# Mutating a minibinder against D,D-heptose 1,7-bisphosphate phosphatase

The target was D,D-heptose 1,7-bisphosphate phosphatase from Microbacteriaceae: MDTLTQETRRRNTSGRQWCLFLDRDGVINTRIIDGYVRTWEQFAFEPGALEALAVLAQWAPRIVVVTNQQGVGKGLMTAADLDDIHRRMRLEIEGAGGRVDDIRVCPHLVGADCDCRKPAPGMALSYLAQHPEVDAALSVMVGDTESDIEMGRRLGARTGGTMTVRIDAVDDPHADVTFPTLAAFAAAAGPDHSAE

The starting design was an 81-residue minibinder: MSDREKVLLAARQYYKAFRNYYVAEERMGIPITEKQKRIYKESMDRIVEALKKAGLVEAFLERLKSYLPPEEYEEVKEEVR

The predicted pose of the binder on its target:
Amino acid sequence: MDTLTQETRRRNTSGRQWCLFLDRDGVINTRIIDGYVRTWEQFAFEPGALEALAVLAQWAPRIVVVTNQQGVGKGLMTAADLDDIHRRMRLEIEGAGGRVDDIRVCPHLVGADCDCRKPAPGMALSYLAQHPEVDAALSVMVGDTESDIEMGRRLGARTGGTMTVRIDAVDDPHADVTFPTLAAFAAAAGPDHSAE
Amino acid sequence: MSDREKVLLAARQYYKAFRNYYVAEERMGIPITEKQKRIYKESMDRIVEALKKAGLVEAFLERLKSYLPPEEYEEVKEEVR
């Protein structure tokens, strides 16, 4: 039994509340290279992401977006601009049958020495501290960069366990599993689709 | 970020945008909107523009060759150059 099948079964049979932590850029929406999504017009879902989120909503009891948004700290957009993007994103996700239970943002510059910018696990730890009913050792971290996978590793060191999922065309040996898209992950991990 | 790291990142992100733009509907049956098409195309164009400014197009094409079938690679090569 491979790692994904084992981790999926563990969560499916646990009877516990647990959290799926998702990166935004490069996972849910298309990343802007050398720039930032600063307006809704610049935001595009990855193909199949909306359908994937609908599947994941049936599997994961908590879905929390964790996103570094240095564009705010750089003054390239305001916190209100980002809130508008996230409001519209949530409306589209909900309209497709998905769910996002919370969005955690680090707005700081790289050099700000904050505790929330990935790979620091602060955004996830803050959510888990506010939700003690959630089994932190069953957390899943999904991201498209090395900093996301390292965040998951650091989180697991604090919580007792975390499954790390890399979204990339190339397998990441530091992640527990790699999938090319969020849709591919959702298809492999989501609720059993075998109806009999 | 080194030139090697820039090329590697650019090739991975271009390949993803390429699949989003050209492959998702035709081969995977995933509907995409006109807004999505515009943004996916703009993403590819932005990557190419940055590579041209940095003088890294040829290194990028060599790396991208490993991601694409030969016919698709030749189309990208003609469009990028």

All structures and binding outcomes here were predicted by computation, and none was measured.

The first mutant, S43Q, was predicted to bind more strongly than the start. Ser43, on the binder's second helix, had only grazed the target's Thr30 and Arg31. Glutamine hydrogen-bonded to the backbone of Arg31 and Ile33 and rested against Ile33, suggesting that its extra length brought a polar group within reach of this target loop. Although binder Tyr67 lost its contact with target Val170, this mutant became the working design.

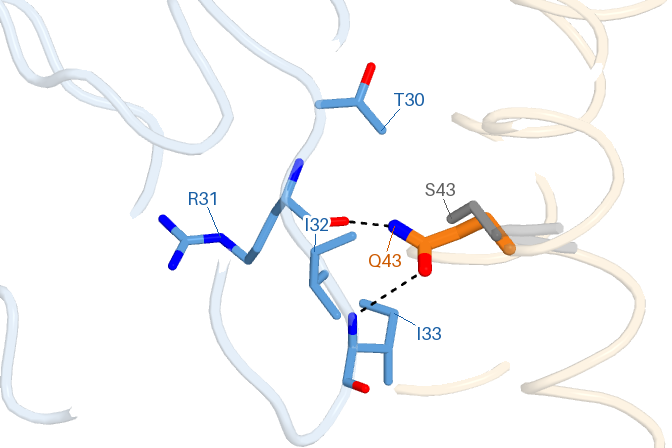
S43Q, with the old side chain in gray, the new one in orange, and target residues Thr30 to Ile33 in blue. The close-ups each come from a single predicted structure, whose polar contacts are dashed; some don't hold up in repeat predictions, and the text doesn't count them.

Adding Q13Y and Y15K, both on the first helix, strengthened predicted binding. Gln13 had touched target Ile33, whereas the broader tyrosine lay against both Arg31 and Ile33, and binder Leu9 also came into contact with Ile33. Lys15 kept little of Tyr15's packing against target Ala169. The gain around Ile33 may have outweighed that loss, but the mutations were not tested separately. Both were carried forward.

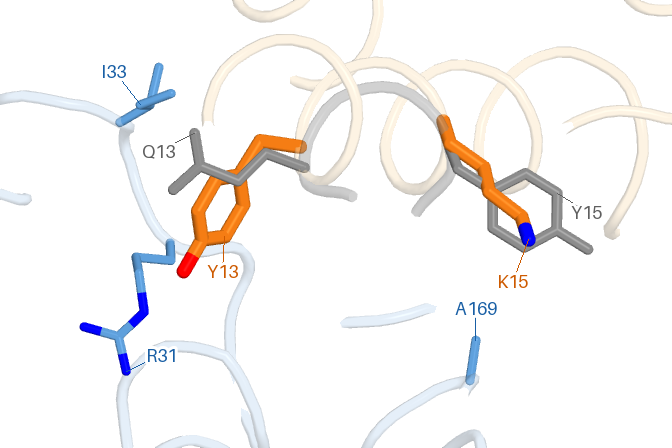
Q13Y and Y15K with target Arg31, Ile33 and Ala169.

R46I, on the second helix, was predicted to be highly deleterious. Arg46 had only brushed target Ile32, isoleucine made no lasting contact, and binder Leu9 came away from target Ile33. These small changes did not explain so large a drop. The working design kept Arg46.

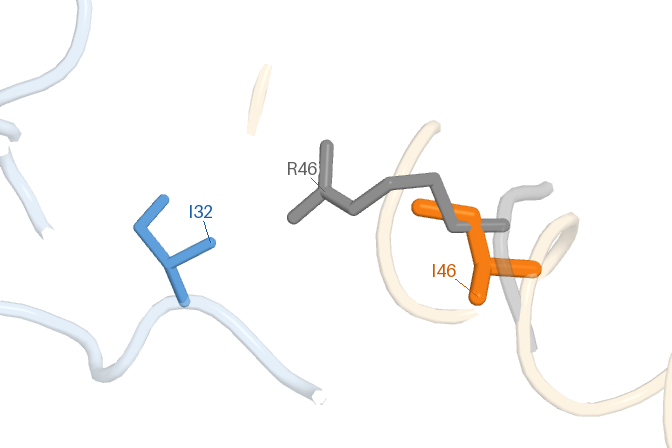
R46I beside target Ile32.

With R12S and K35V together, predicted binding was much weaker, and the binder could not be placed reliably on the target. In the working design, Arg12 on the first helix formed a salt bridge with target Asp168, though it also lay near the like-charged Arg166. Lys35 on the second helix hydrogen-bonded to the target backbone at Trp40 and Phe43 and leaned on Glu41. Short, uncharged replacements probably could not do these jobs, and neither was kept.

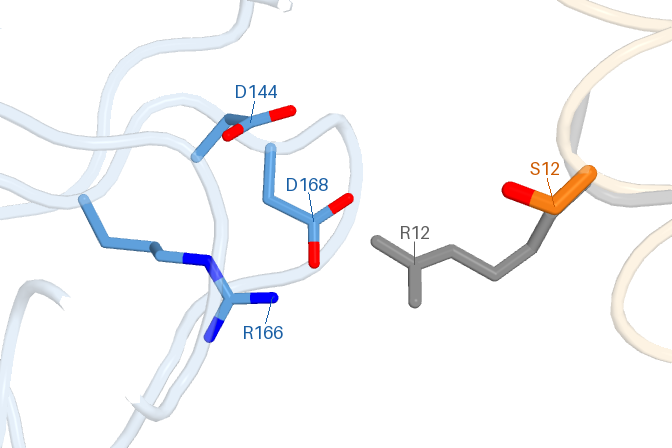
R12S laid onto the working design's pose, with target Asp144, Arg166 and Asp168.

The combination of R12F and N20F also weakened predicted binding sharply and was discarded. Asn20, on the first helix, had hydrogen-bonded to target Glu46 and sat against Pro47. Phenylalanine has neither a charge nor a side-chain hydrogen-bond donor, so the mutations plausibly removed partners for the target's acidic Asp168 and Glu46. No dependable model of the complex emerged to confirm this.

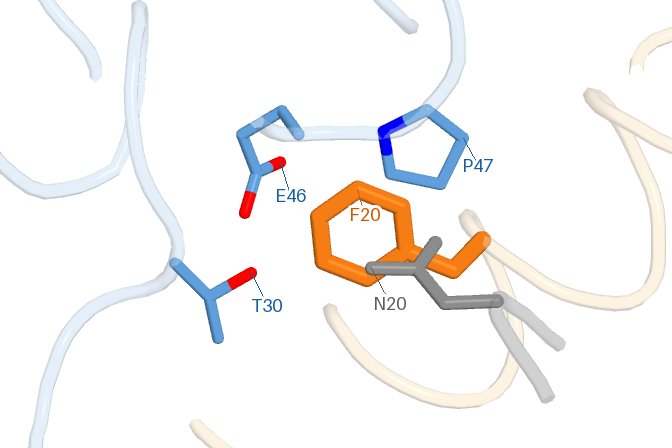
N20F with target Thr30, Glu46 and Pro47.

K35E, a charge reversal, gave weaker predicted binding. Glutamate held no stable contact with the target, probably because it could not donate lysine's hydrogen bonds to the backbone of Trp40 and Phe43, and it may have been repelled by Glu41. The binder shifted: its Arg12 traded target Asp168 for Glu146, its Lys15 paired with Asp168 near Arg166, and its Leu9 left Ile33. The new salt bridges apparently did not make up the loss, and Lys35 stayed.

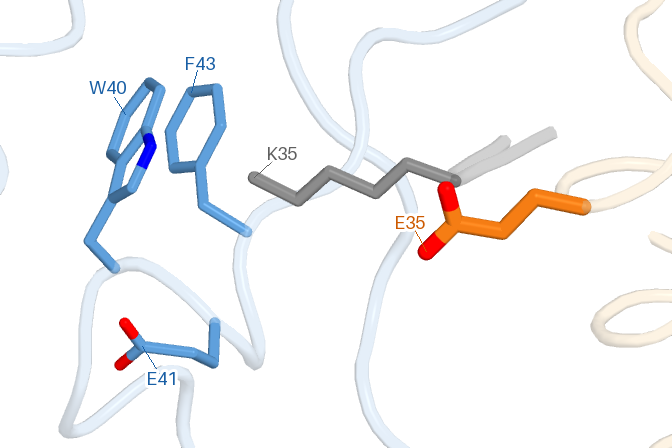
K35E with target Trp40, Glu41 and Phe43.

Pairing N20M with K35W was predicted to be very deleterious, and left the binding orientation uncertain. Methionine could not replace Asn20's hydrogen bond to target Glu46, and a rigid tryptophan seemed a poor substitute for a flexible lysine reaching toward backbone oxygens. Either mutation could have caused the loss, and both were dropped.

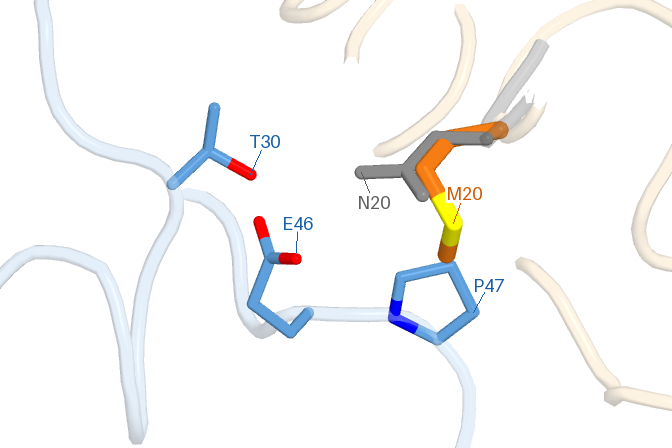
N20M superimposed on the working design's pose, with target Thr30, Glu46 and Pro47.

The mutant carrying Y13W and N20K had far weaker predicted binding. Tryptophan kept the packing against target Arg31 and Ile33, while Lys20 formed a salt bridge with target Glu46, hydrogen-bonded to the Gly26 backbone and touched Thr181. But the binder moved. Its Lys16 switched from the backbone of target Gly26 to that of Asp144, close to the positive Arg166, and its Lys15 took over Asp168 from Arg12. Lys20 may have displaced Lys16, so that attractive local contacts came at the expense of the wider arrangement. The working design was unchanged.

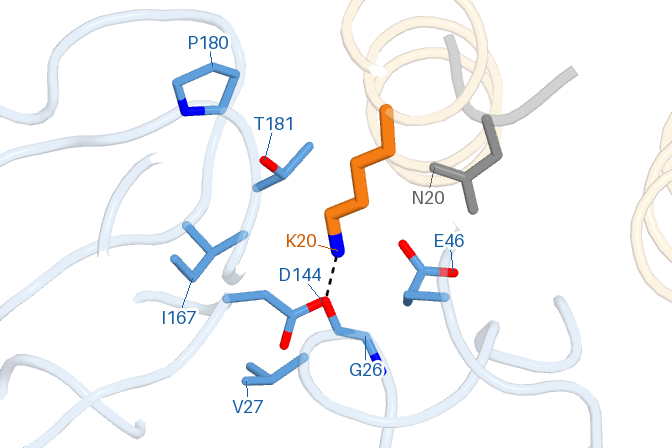
N20K with the old binder laid onto the new pose, among target residues including Gly26, Glu46, Asp144 and Thr181.

K16R with Q43R greatly reduced predicted binding and yielded no trustworthy placement. Lys16, on the first helix, had linked the target's Gly26 backbone and Glu46 side chain. Arginine preserved that charge, but its broad tip may not have fitted there, or may have overshot the target backbone that Gln43 had reached. Neither mutation was retained.

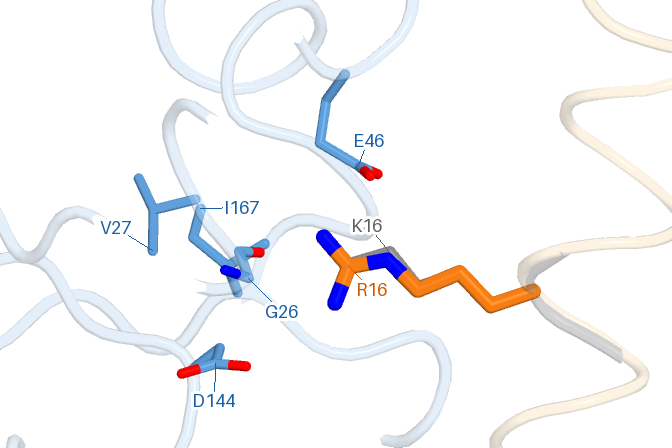
K16R laid onto the working design's pose, with target Gly26, Val27, Glu46, Asp144 and Ile167.

Together, Q43M and R46A were predicted to be strongly deleterious, with the binder's position unresolved. They removed the amide that had bonded to the backbone of target Arg31 and Ile33, along with the arginine beside target Ile32. This mutant could not show which loss mattered more, and it was set aside.

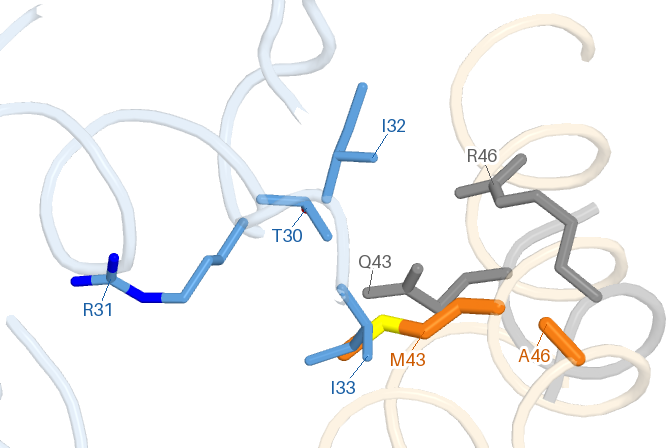
Q43M and R46A with target residues Thr30 to Ile33.

Q43M on its own also made predicted binding much weaker, again without a reliable complex, so R46A was not needed for a large drop. Methionine is about as long as glutamine and can pack well, but it lacks the amide. That pointed to hydrogen bonding with the target backbone as the main contribution of Gln43, which remained in place.

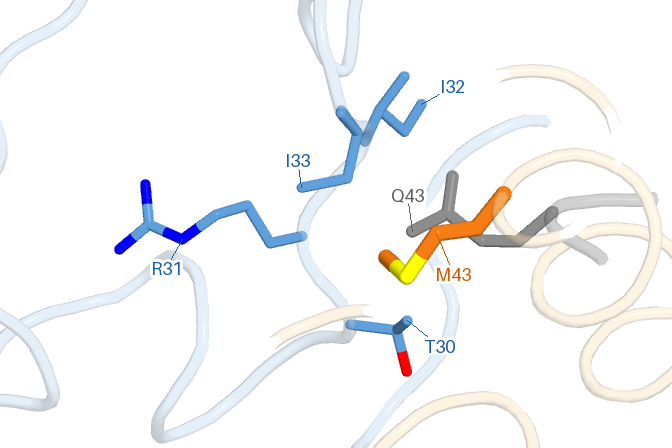
Q43M with target Thr30, Arg31, Ile32 and Ile33.

Predicted binding fell steeply with K35S and Q43H, and no clear binding mode was found. Both new side chains could form hydrogen bonds, but serine is much shorter than lysine, and histidine holds its polar atoms in a stiff ring. Polarity without suitable reach and geometry was probably not enough at one or both sites. The pair was not adopted.

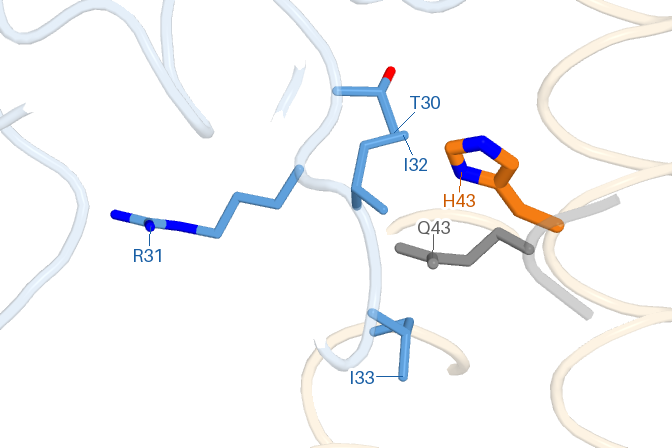
Q43H with target residues Thr30 to Ile33.

On the first helix, L9W and Y13S led to far weaker predicted binding. Leu9 had rested on target Ile33, but the larger tryptophan found no consistent contact. Ser13 still touched Ile33 but gave up tyrosine's packing against target Arg31. Thinner coverage of this loop was a likely cause, and the working design kept Leu9 and Tyr13.

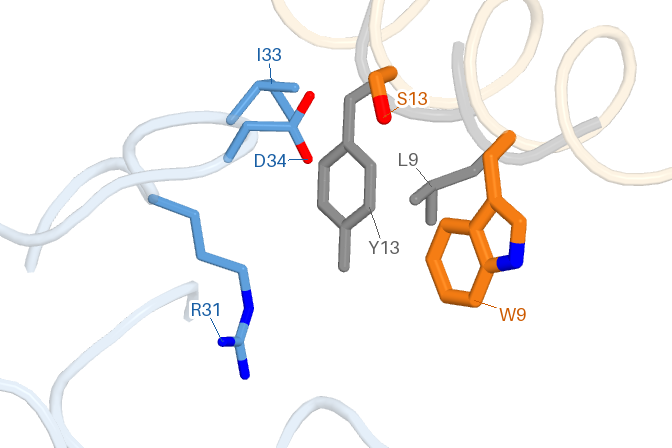
L9W and Y13S with target Arg31, Ile33 and Asp34.

The single mutation K35T was predicted to be severely deleterious and was rejected. The complex could not be modelled with confidence, but threonine presumably fell short of the target backbone at Trp40 and Phe43. Every replacement tried here had lacked lysine's long, positively charged arm, and this one showed that changing Lys35 alone could be very costly.

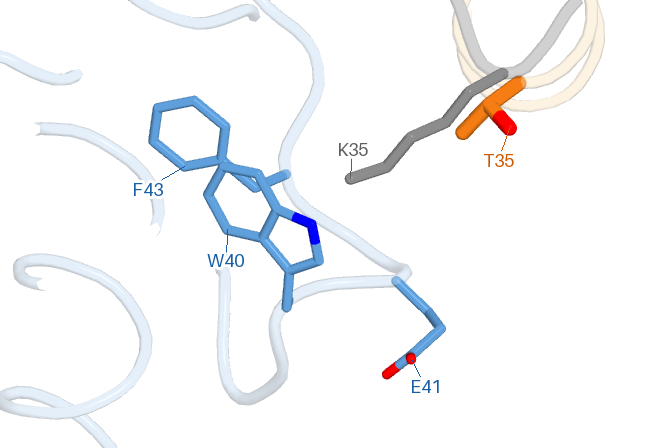
K35T with target Trp40, Glu41 and Phe43.

Combining R12P and I39K left predicted binding much weaker and the binder without a well-defined position. Proline removed the charge that had paired with target Asp168 and may have distorted the first helix. On the second helix, lysine put a charge where Ile39 had fitted against target Gln42 and Ala44. Their effects could not be separated, and neither went forward.

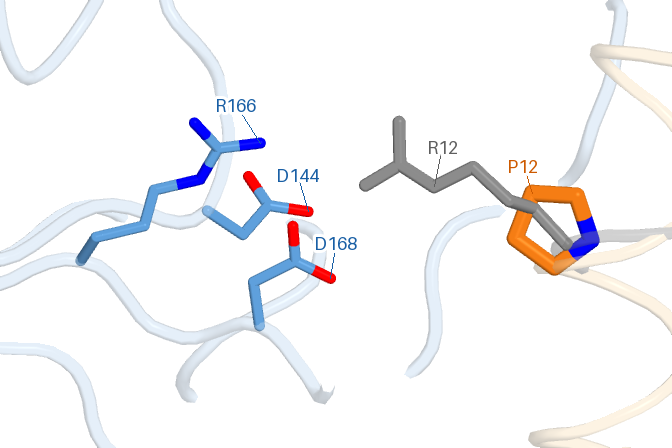
R12P overlaid on the working design's pose, with target Asp144, Arg166 and Asp168.

Q36I, on the second helix, caused a large loss of predicted binding, with no convincing docked structure. Gln36 had hydrogen-bonded to the backbone of target Phe45, which isoleucine's hydrocarbon side chain could not do. As at binder position 43, an amide meeting the target backbone appeared to matter, and the glutamine was kept.

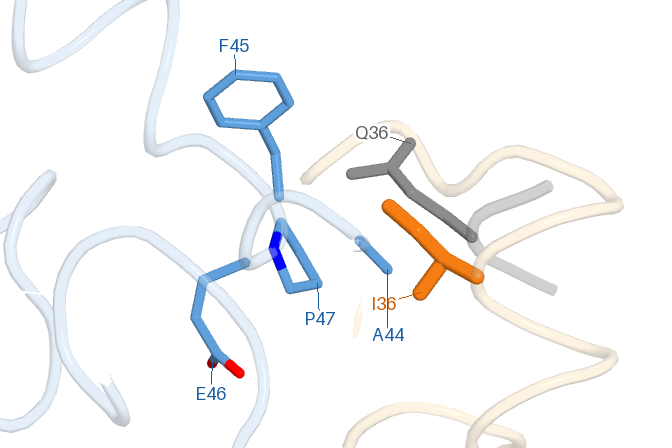
Q36I with target Ala44, Phe45, Glu46 and Pro47.

The I39Q and Y40S mutant was predicted to bind far more weakly, and its placement was unreliable. Binder Tyr40 had lain against target Thr30 and Pro47 while hydrogen-bonding to the Phe45 backbone. Serine was probably too small to do the same, and glutamine made the neighbouring position 39 more polar. Both mutations were abandoned.

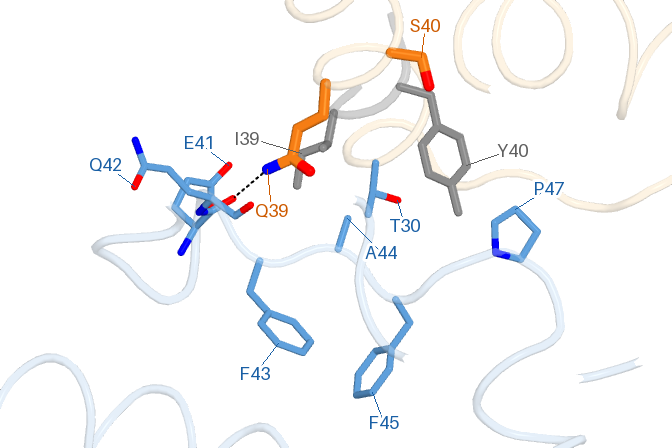
I39Q and Y40S with target residues including Thr30, Gln42, Ala44, Phe45 and Pro47.

K15Y with I39V was predicted to be beneficial. Returning to tyrosine at position 15 restored the packing against target Ala169, and the smaller valine preserved isoleucine's contacts with target Gln42 and Ala44. Elsewhere, binder Arg12 gained a hydrogen bond to the backbone of target Ile167 and binder Tyr13 gained one to target Asp144, while Leu9 lost touch with target Ile33. The first helix may have settled into a better position, though neither mutation could be credited alone. Both entered the working design.

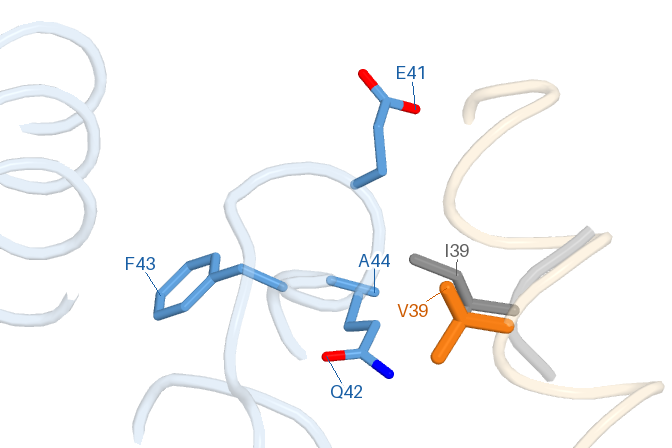
I39V with target Glu41, Gln42, Phe43 and Ala44.

That mutant was the best overall. It differed from the start by Q13Y, I39V and S43Q, had a confidently modelled interface, and was predicted to bind far more strongly than the starting design.

Its sequence was: MSDREKVLLAARYYYKAFRNYYVAEERMGIPITEKQKRVYKEQMDRIVEALKKAGLVEAFLERLKSYLPPEEYEEVKEEVR

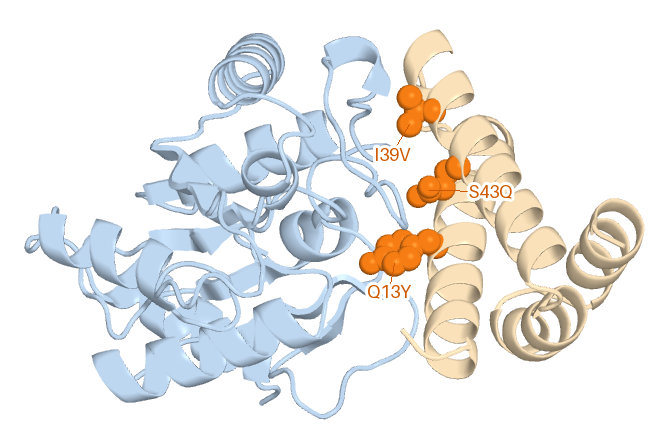
The whole final complex, with the target in pale blue, the binder in pale orange, and the side chains changed by Q13Y, I39V and S43Q as orange spheres.

Taken together, the predictions favored long polar side chains on the binder's second helix that could reach the target's backbone: Lys35 for Trp40 and Phe43, Gln36 for Phe45, and Gln43 for Arg31 and Ile33. Single mutations supported each of these, and also supported keeping Arg46, for reasons its contacts did not reveal. On the first helix, the preferred design met the target's acidic residues with Arg12 at Asp168 and with Lys16 and Asn20 at Glu46, although that evidence came only from paired mutations.

Around these polar contacts, and again judging from paired mutations, the predictions favored aromatic or compact nonpolar packing: binder Tyr13 against target Arg31 and Ile33, Tyr15 against Ala169, Tyr40 against Thr30 and Pro47, and valine or isoleucine at position 39 against Gln42 and Ala44. They argued against swapping hydrogen-bonding side chains for hydrophobic ones, shortening Lys35 or reversing its charge, shrinking Tyr13 or Tyr40 to serine, and adding bulk or salt bridges at the cost of the contacts already in place.